A tryptophan sits just ahead of the paired cysteines in this thioredoxin-like protein from the sedge subfamily Cyperoideae. The binding site around it includes an acidic patch and a stretch of exposed backbone, and its designed partner is an 86-residue minibinder. All structures and binding effects here are computed, and would need experiments to confirm them.

Target: MGNSCWKSYDYDIDEELDYSGTNICVIKNKDNLEKIISESTNTNKMVVMNFNATWCEPCIAASRFYIESSKKYPYFLFVAVDIDDLDELASAYGVDATPTFFFLLGGTTIDTLVGAHKEQFEKKMEILARYVPS

Starting binder: MSDEELIEEAKRRAREILEKHPNAEYLGVSIAPRKQGGKRVRFAYRVFEPFPYRPGKIEEYDFFIDAYYDDEKKKFIIVRRIPAGA

A model of the two together, with the target as the first chain:
Amino acid sequence: MGNSCWKSYDYDIDEELDYSGTNICVIKNKDNLEKIISESTNTNKMVVMNFNATWCEPCIAASRFYIESSKKYPYFLFVAVDIDDLDELASAYGVDATPTFFFLLGGTTIDTLVGAHKEQFEKKMEILARYVPS
Amino acid sequence: MSDEELIEEAKRRAREILEKHPNAEYLGVSIAPRKQGGKRVRFAYRVFEPFPYRPGKIEEYDFFIDAYYDDEKKKFIIVRRIPAGA
């Protein structure tokens, strides 16, 4: 940096990320997520977690296959975490790229995926649905 | 802490990350309130480098360096943020 003149930076995208009206649970605070993880631990349920951001164009692309997947596998719990709203939580999970997906069984992370990789995401979901009780 | 003081501290801390990116193009800075309280500084950069999660492929990509003070941890936090496509 050694620049004495600062310029303002705006990172805008035309399309907004929106999960309203879906069965995807948008996490509002740390307690919200803790309750979901605790419940999934007690019931040995699959949780799919998507760390995303409103400025992130790949997150818009991923939202389409994430919503599709949530409808195809309604017995899994799908959550979304905005990394700017919950920046300490994102840091605790080691997230620095968006979207990043975590796959938790019984509260334990069993797989991850970094980036908006539709085919890889769909393959992981297919495998999990075959071998994880609903 | 004033906005200018926050930006100067963030700039100082960002050097550790920027040492890994000597040819990064500086795009600018923004400052915004955090939902958790206080403010976040965001520096934006553009690079032409191997993408961290897709090694071996050189790409043009942007990343941010975000900085804020975490009242709960009583320390300054500095993190990289990357939009990660397919």

Each mutant is compared with the working design, the best binder so far.

## Mutant 1: D62E/I82K

Is binding preserved, improved or reduced following D62E/I82K?

Result: Greatly reduced, by prediction. Binder Asp62 only grazes target Tyr9 and Tyr11, while Ile82 rests on target Ala97 and pairs its backbone with Asp96 and Thr98. The mutant has no reliable pose, perhaps because lysine brings charge into a packed spot.

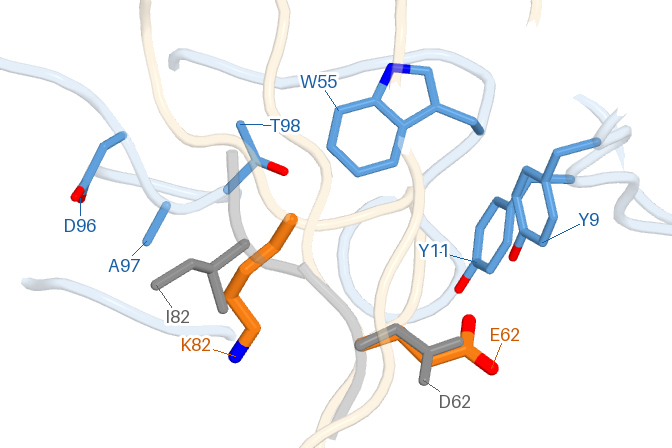
I82K/D62E overlaid on the earlier pose near target Tyr9, Asp96 and Ala97, with old side chains gray, new ones orange and target residues blue. Only one of the repeated predictions is pictured each time, with dashes for its possible hydrogen bonds; the text counts only contacts that most of the models share.

## Mutant 2: L27A/I82L

Is L27A/I82L harmful or helpful?

Result: Helpful, the prediction says. Shrinking binder Leu27 gives up packing against target Tyr9. On the binder's fourth strand, Leu82 keeps the backbone bonds and now packs against target Asp96 as well as Ala97, possibly a better fit. Both changes carry forward.

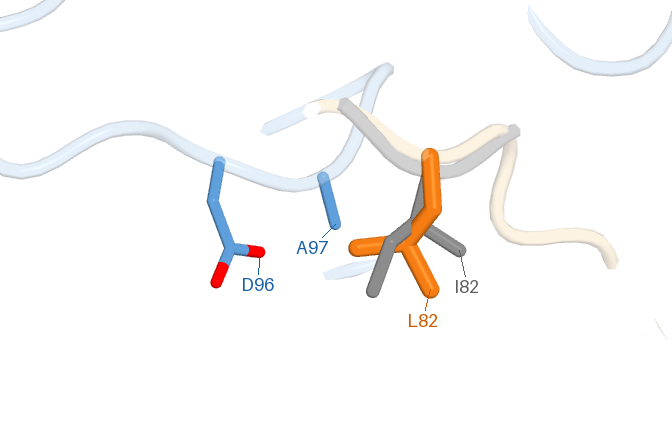
I82L beside target Asp96 and Ala97.

## Mutant 3: R46M/A84L

Does predicted binding drop with R46M/A84L?

Result: Yes, steeply, leaving no dependable pose. Binder Arg46 hardly reaches target Tyr9, but Ala84, in the binder's tail, makes backbone hydrogen bonds with target Thr98 and Ala116. Leucine may be too bulky for that close approach.

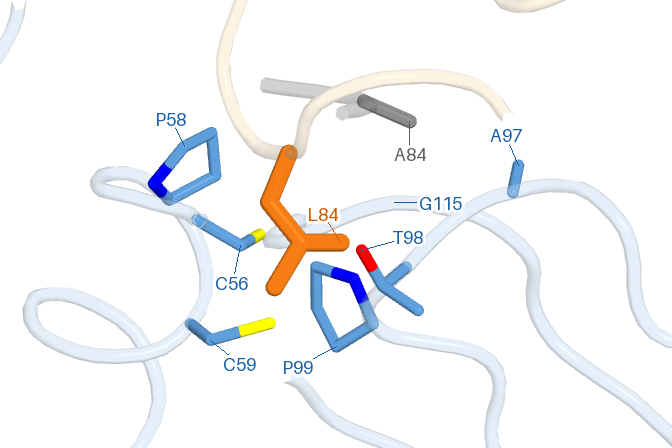
A84L overlaid on the earlier pose near target Cys56, Pro58 and Thr98.

## Mutant 4: Y53D/D62E/G85V

How does Y53D/D62E/G85V rate?

Result: Very harmful in the model, with no convincing pose. Binder Tyr53 reaches from a loop to hydrogen-bond with target Asp96 and cover Ala97 and Val114. Aspartate would sacrifice that packing and face a like charge, though the other changes may contribute.

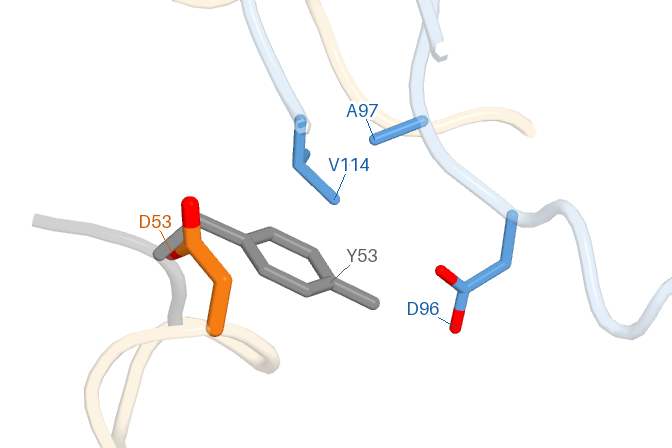
Y53D beside target Asp96, Ala97 and Val114.

## Mutant 5: D62A/F63Y

Does D62A/F63Y make the binder bind better?

Result: No, predicted binding is far worse. On the binder's third strand, alanine cannot make Asp62's hydrogen bond to target Tyr9, while binder Phe63 has no steady target contact to lose. Without a trustworthy pose, the cause stays unclear.

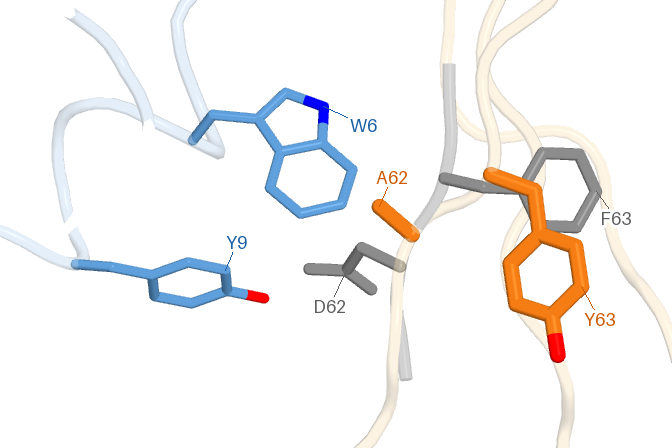
D62A/F63Y overlaid on the earlier pose near target Trp6 and Tyr9.

## Mutant 6: R34N/Q36W

Does R34N/Q36W weaken or strengthen the modelled association?

Result: Weakens it severely, and no clear pose emerges. Binder Arg34 forms salt bridges with target Asp87 and Glu88, and Gln36 hydrogen-bonds to target Asp87 and the Asp85 backbone. Removing a positive charge while adding a large ring probably suits this acidic patch poorly.

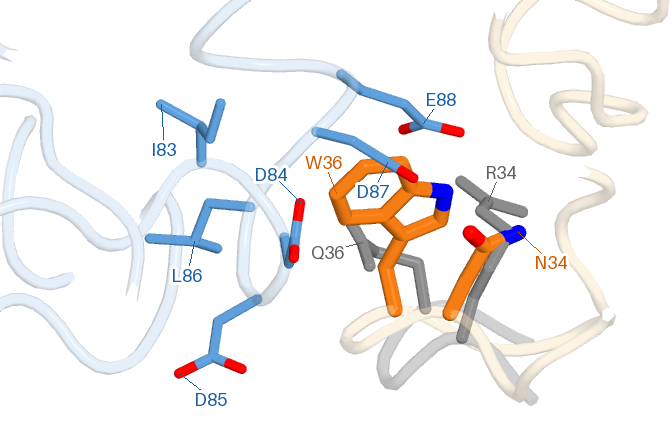
Q36W/R34N overlaid on the earlier pose near target Asp85, Asp87 and Glu88.

## Mutant 7: R40K/A86V

Does R40K/A86V preserve, improve or reduce predicted binding?

Result: Reduces it sharply, leaving the pose uncertain. Binder Arg40 bridges to target Asp87 and bonds to the Asp84 backbone, whereas binder Ala86 makes little contact. Lysine keeps the charge but may not reach both partners as arginine's forked tip does.

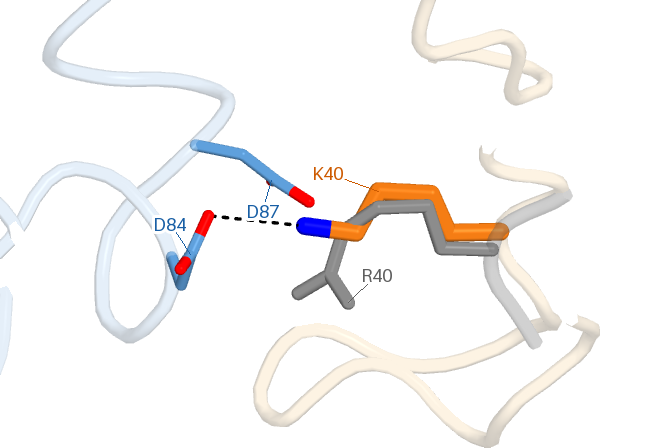
R40K beside target Asp84 and Asp87.

## Mutant 8: D62L/Y68H/R80N

Does D62L/Y68H/R80N help or harm?

Result: It is predicted to do great harm. Three polar links are at stake: binder Asp62 to target Tyr9, Tyr68 to target Ser91, and Arg80 to target Asp96. No reliable pose remains to show which matters most.

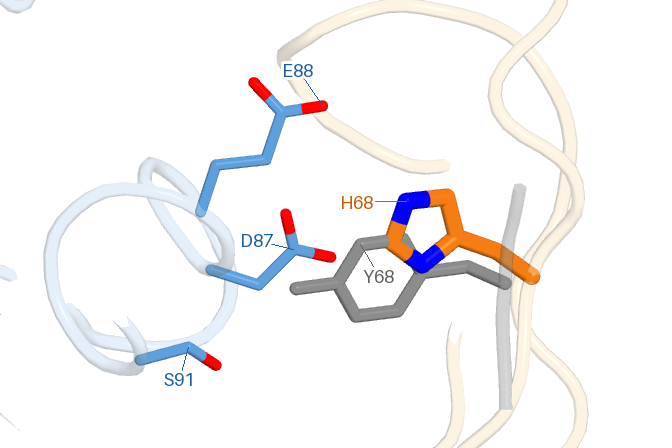
Y68H overlaid on the earlier pose near target Asp87, Glu88 and Ser91.

## Mutant 9: V29T/F64L/A84L

Does computed binding drop with V29T/F64L/A84L?

Result: Yes, it plunges, and the pose is unresolved. Binder Val29 has no lasting target contact, but Phe64 lies against target Trp55. Losing that ring could hurt, and this second failure involving A84L fits the idea of crowding at the tail.

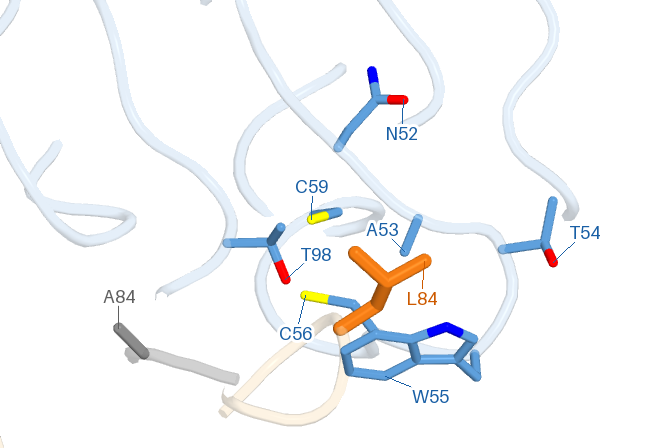
A84L overlaid on the earlier pose near target Trp55, Cys56 and Cys59.

## Mutant 10: R42F/D62I/Y68R

How does R42F/D62I/Y68R rate?

Result: Harmful, by prediction. Binder position 42 trades a salt bridge with target Asp84 for packing against Tyr11 and Trp55. Binder Ile62 touches target Tyr9 without a hydrogen bond, and Arg68 bridges to target Asp87 but loses tyrosine's bond to Ser91. The gains apparently fail to cover the losses.

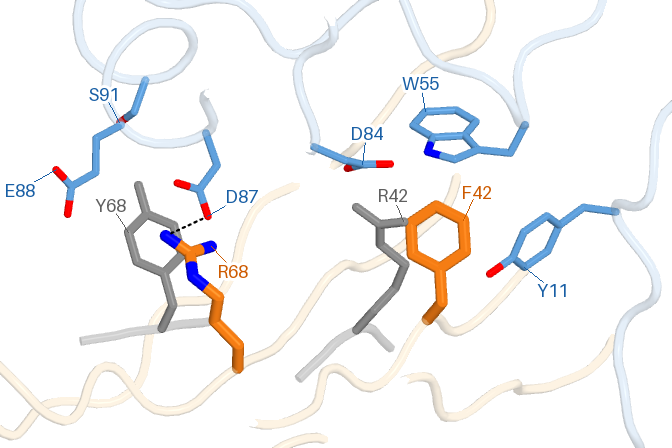
R42F/Y68R among target Tyr11, Trp55, Asp84 and Asp87.

## Mutant 11: K35R/P83I

Does K35R/P83I improve binding?

Result: Yes, predicted binding goes up. Binder Arg35 keeps the salt bridge to target Asp85 and adds a hydrogen bond to the Lys28 backbone. Binder Ile83 meets target Trp55 and Pro58 as proline did. Either change could be responsible, and both carry forward. Binder Asp62 loses its bond to target Tyr9, so that bond looks dispensable.

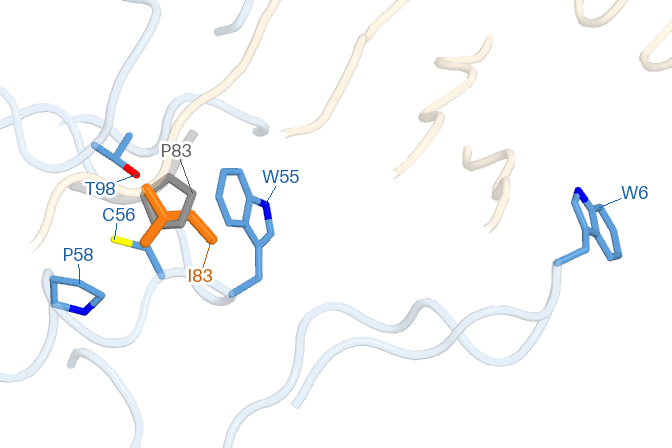
P83I beside target Trp55, Cys56 and Pro58.

## Mutant 12: G28H/G85V

Does G28H/G85V weaken or strengthen the predicted association?

Result: Weakens it greatly. Binder His28 gains contact with target Trp6 and Tyr9, and Val85 pairs its backbone with target Thr98 and Ala116. However, the binder shifts, separating its Arg34 from target Glu88 and costing Arg40 its bond to the target Asp84 backbone. New local contacts can come at a price elsewhere.

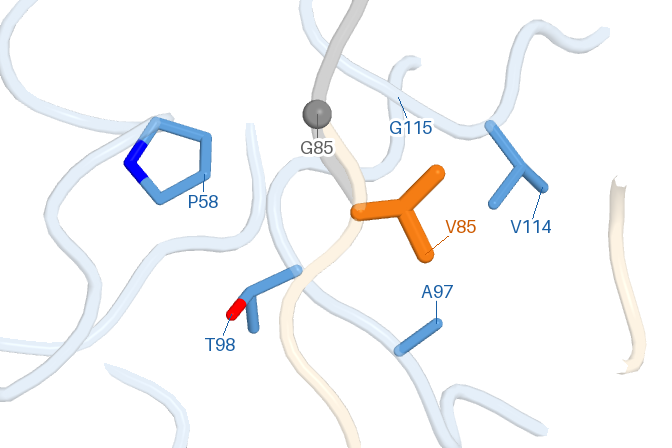
G85V beside target Thr98, Val114 and Gly115.

## Mutant 13: Q36K/Y68Q/A86H

Is binding preserved, improved or reduced following Q36K/Y68Q/A86H?

Result: Reduced in the model. Binder position 36 loses its hydrogen bond to the target Asp85 backbone, and position 68 loses target Glu88 and Ser91. Binder His86 remains peripheral as the pose moves. Extra positive charge near the acids does not seem to make up for specific bonds.

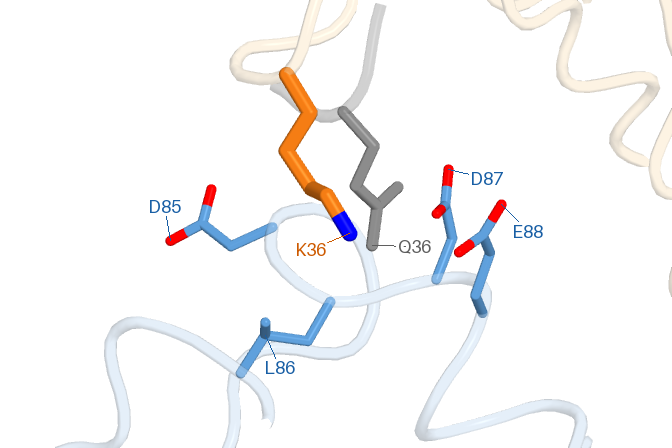
Q36K beside target Asp85, Asp87 and Glu88.

## Mutant 14: R35K/A44L/G85V

Is R35K/A44L/G85V harmful or helpful?

Result: Helpful, as computed. Binder Lys35 lets go of target Lys28 but holds Asp85, and Leu44 reaches target Trp6 from the second strand. The binder's tail slips along by one residue: Val85 now pairs with the target backbone at Thr98 and Ala116, and binder Ile83 with target Asp96 and Thr98. Binder Ile77 and Ile78 also settle against target Glu88.

All three changes enter the working design. Since G85V also appears in two failed mutants, its value probably depends on the accompanying changes.

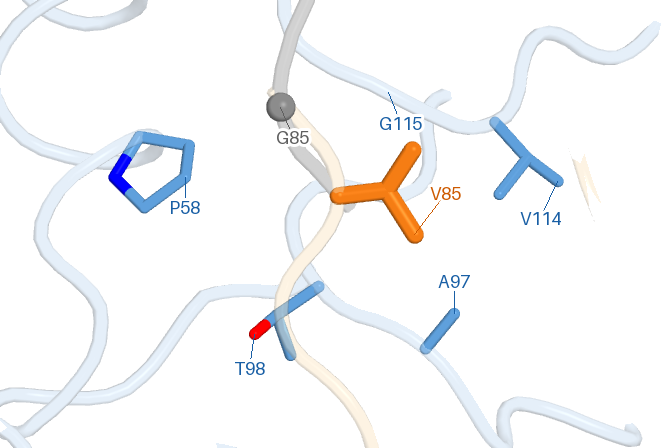
G85V near target Pro58, Thr98 and Gly115.

## Mutant 15: F64I/V85R

Does predicted binding drop with F64I/V85R?

Result: Yes, sharply. Binder Phe64 touches both target Trp6 and Trp55, while isoleucine reaches only Trp55. Binder Arg85 loses valine's backbone pairing and lies against target Pro58 in a shifted pose. Either loss could explain the decline.

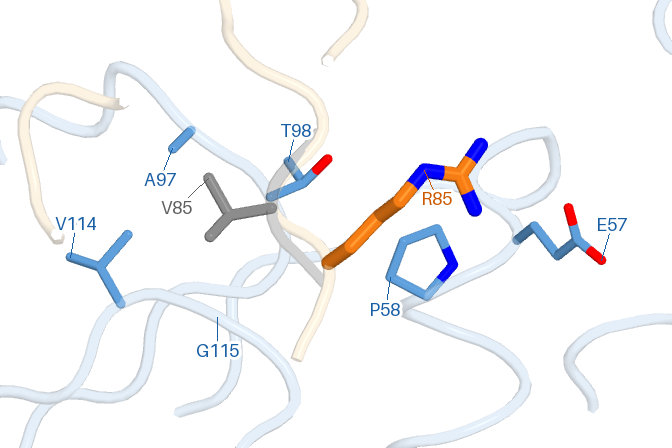
V85R near target Glu57, Pro58 and Thr98.

## Mutant 16: K35L/I83L

How does K35L/I83L rate?

Result: Very harmful, by prediction. Binder Leu35 cannot form the salt bridge with target Asp85. Binder Leu83 moves toward target Tyr11 and Trp55, keeping a bond to Thr98 but losing the Asp96 pairing. The shift also pulls binder Ile77 and Ile78 off target Glu88.

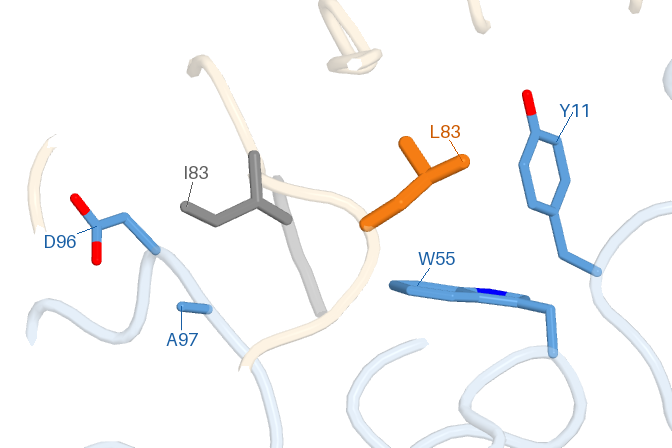
I83L among target Tyr11, Trp55, Asp96 and Ala97.

## Mutant 17: R40H/Y53F

Does R40H/Y53F make the binder bind better?

Result: No, it is predicted to bind worse. Binder His40 loses arginine's salt bridge to target Asp84. Binder Phe53 still covers target Ala97 and Val114 but lacks the hydroxyl that bonded to Asp96. Both polar losses plausibly contribute.

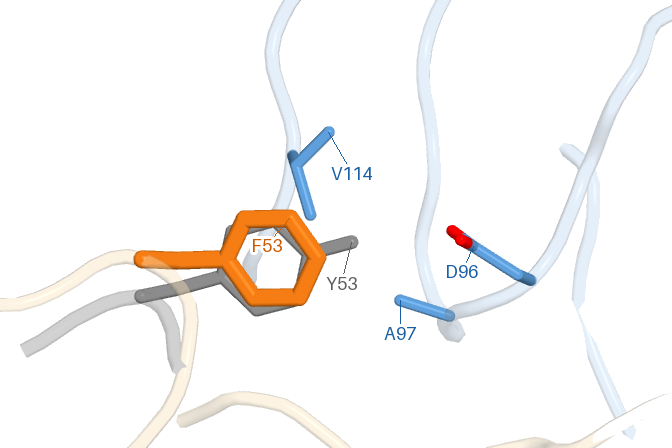
Y53F beside target Asp96, Ala97 and Val114.

## What this target wants

The best design is mutant 14, which differs from the start by L27A/A44L/I82L/P83I/G85V. Its predicted binding is far better than the starting binder's, and its interface is modelled with confidence.

Final binder: MSDEELIEEAKRRAREILEKHPNAEYAGVSIAPRKQGGKRVRFLYRVFEPFPYRPGKIEEYDFFIDAYYDDEKKKFIIVRRLIAVA

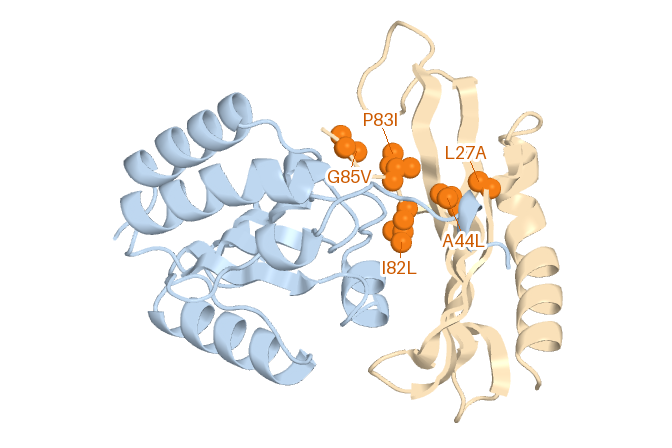
The final complex, with the target pale blue, the binder pale orange and side chains that differ from the start as orange spheres.

The predictions favor a binder tail that pairs with the target backbone at Asp96, Thr98 and Ala116. Here the branched, nonpolar binder residues Ile83 and Val85 do that, with small Ala84 between them. Around the target's tryptophans, they favor hydrophobic cover: binder Leu44 on Trp6, Leu82 on Trp55 and aromatic Phe64 on both. Binder Tyr53 supplies a ring for target Ala97 and Val114, plus a hydroxyl for Asp96.

At the target's acidic patch of Asp84, Asp85 and Asp87, the favored partners are the binder's positive Arg34, Lys35, Arg40 and Arg42, supported by hydrogen-bonding Gln36 and the Tyr68 ring. Because every mutant combines changes, these individual preferences remain inferences. Taken together, the predictions argue against stripping those charges, replacing the interface aromatics, crowding binder position 84 or putting charged side chains at binder positions 82 and 85.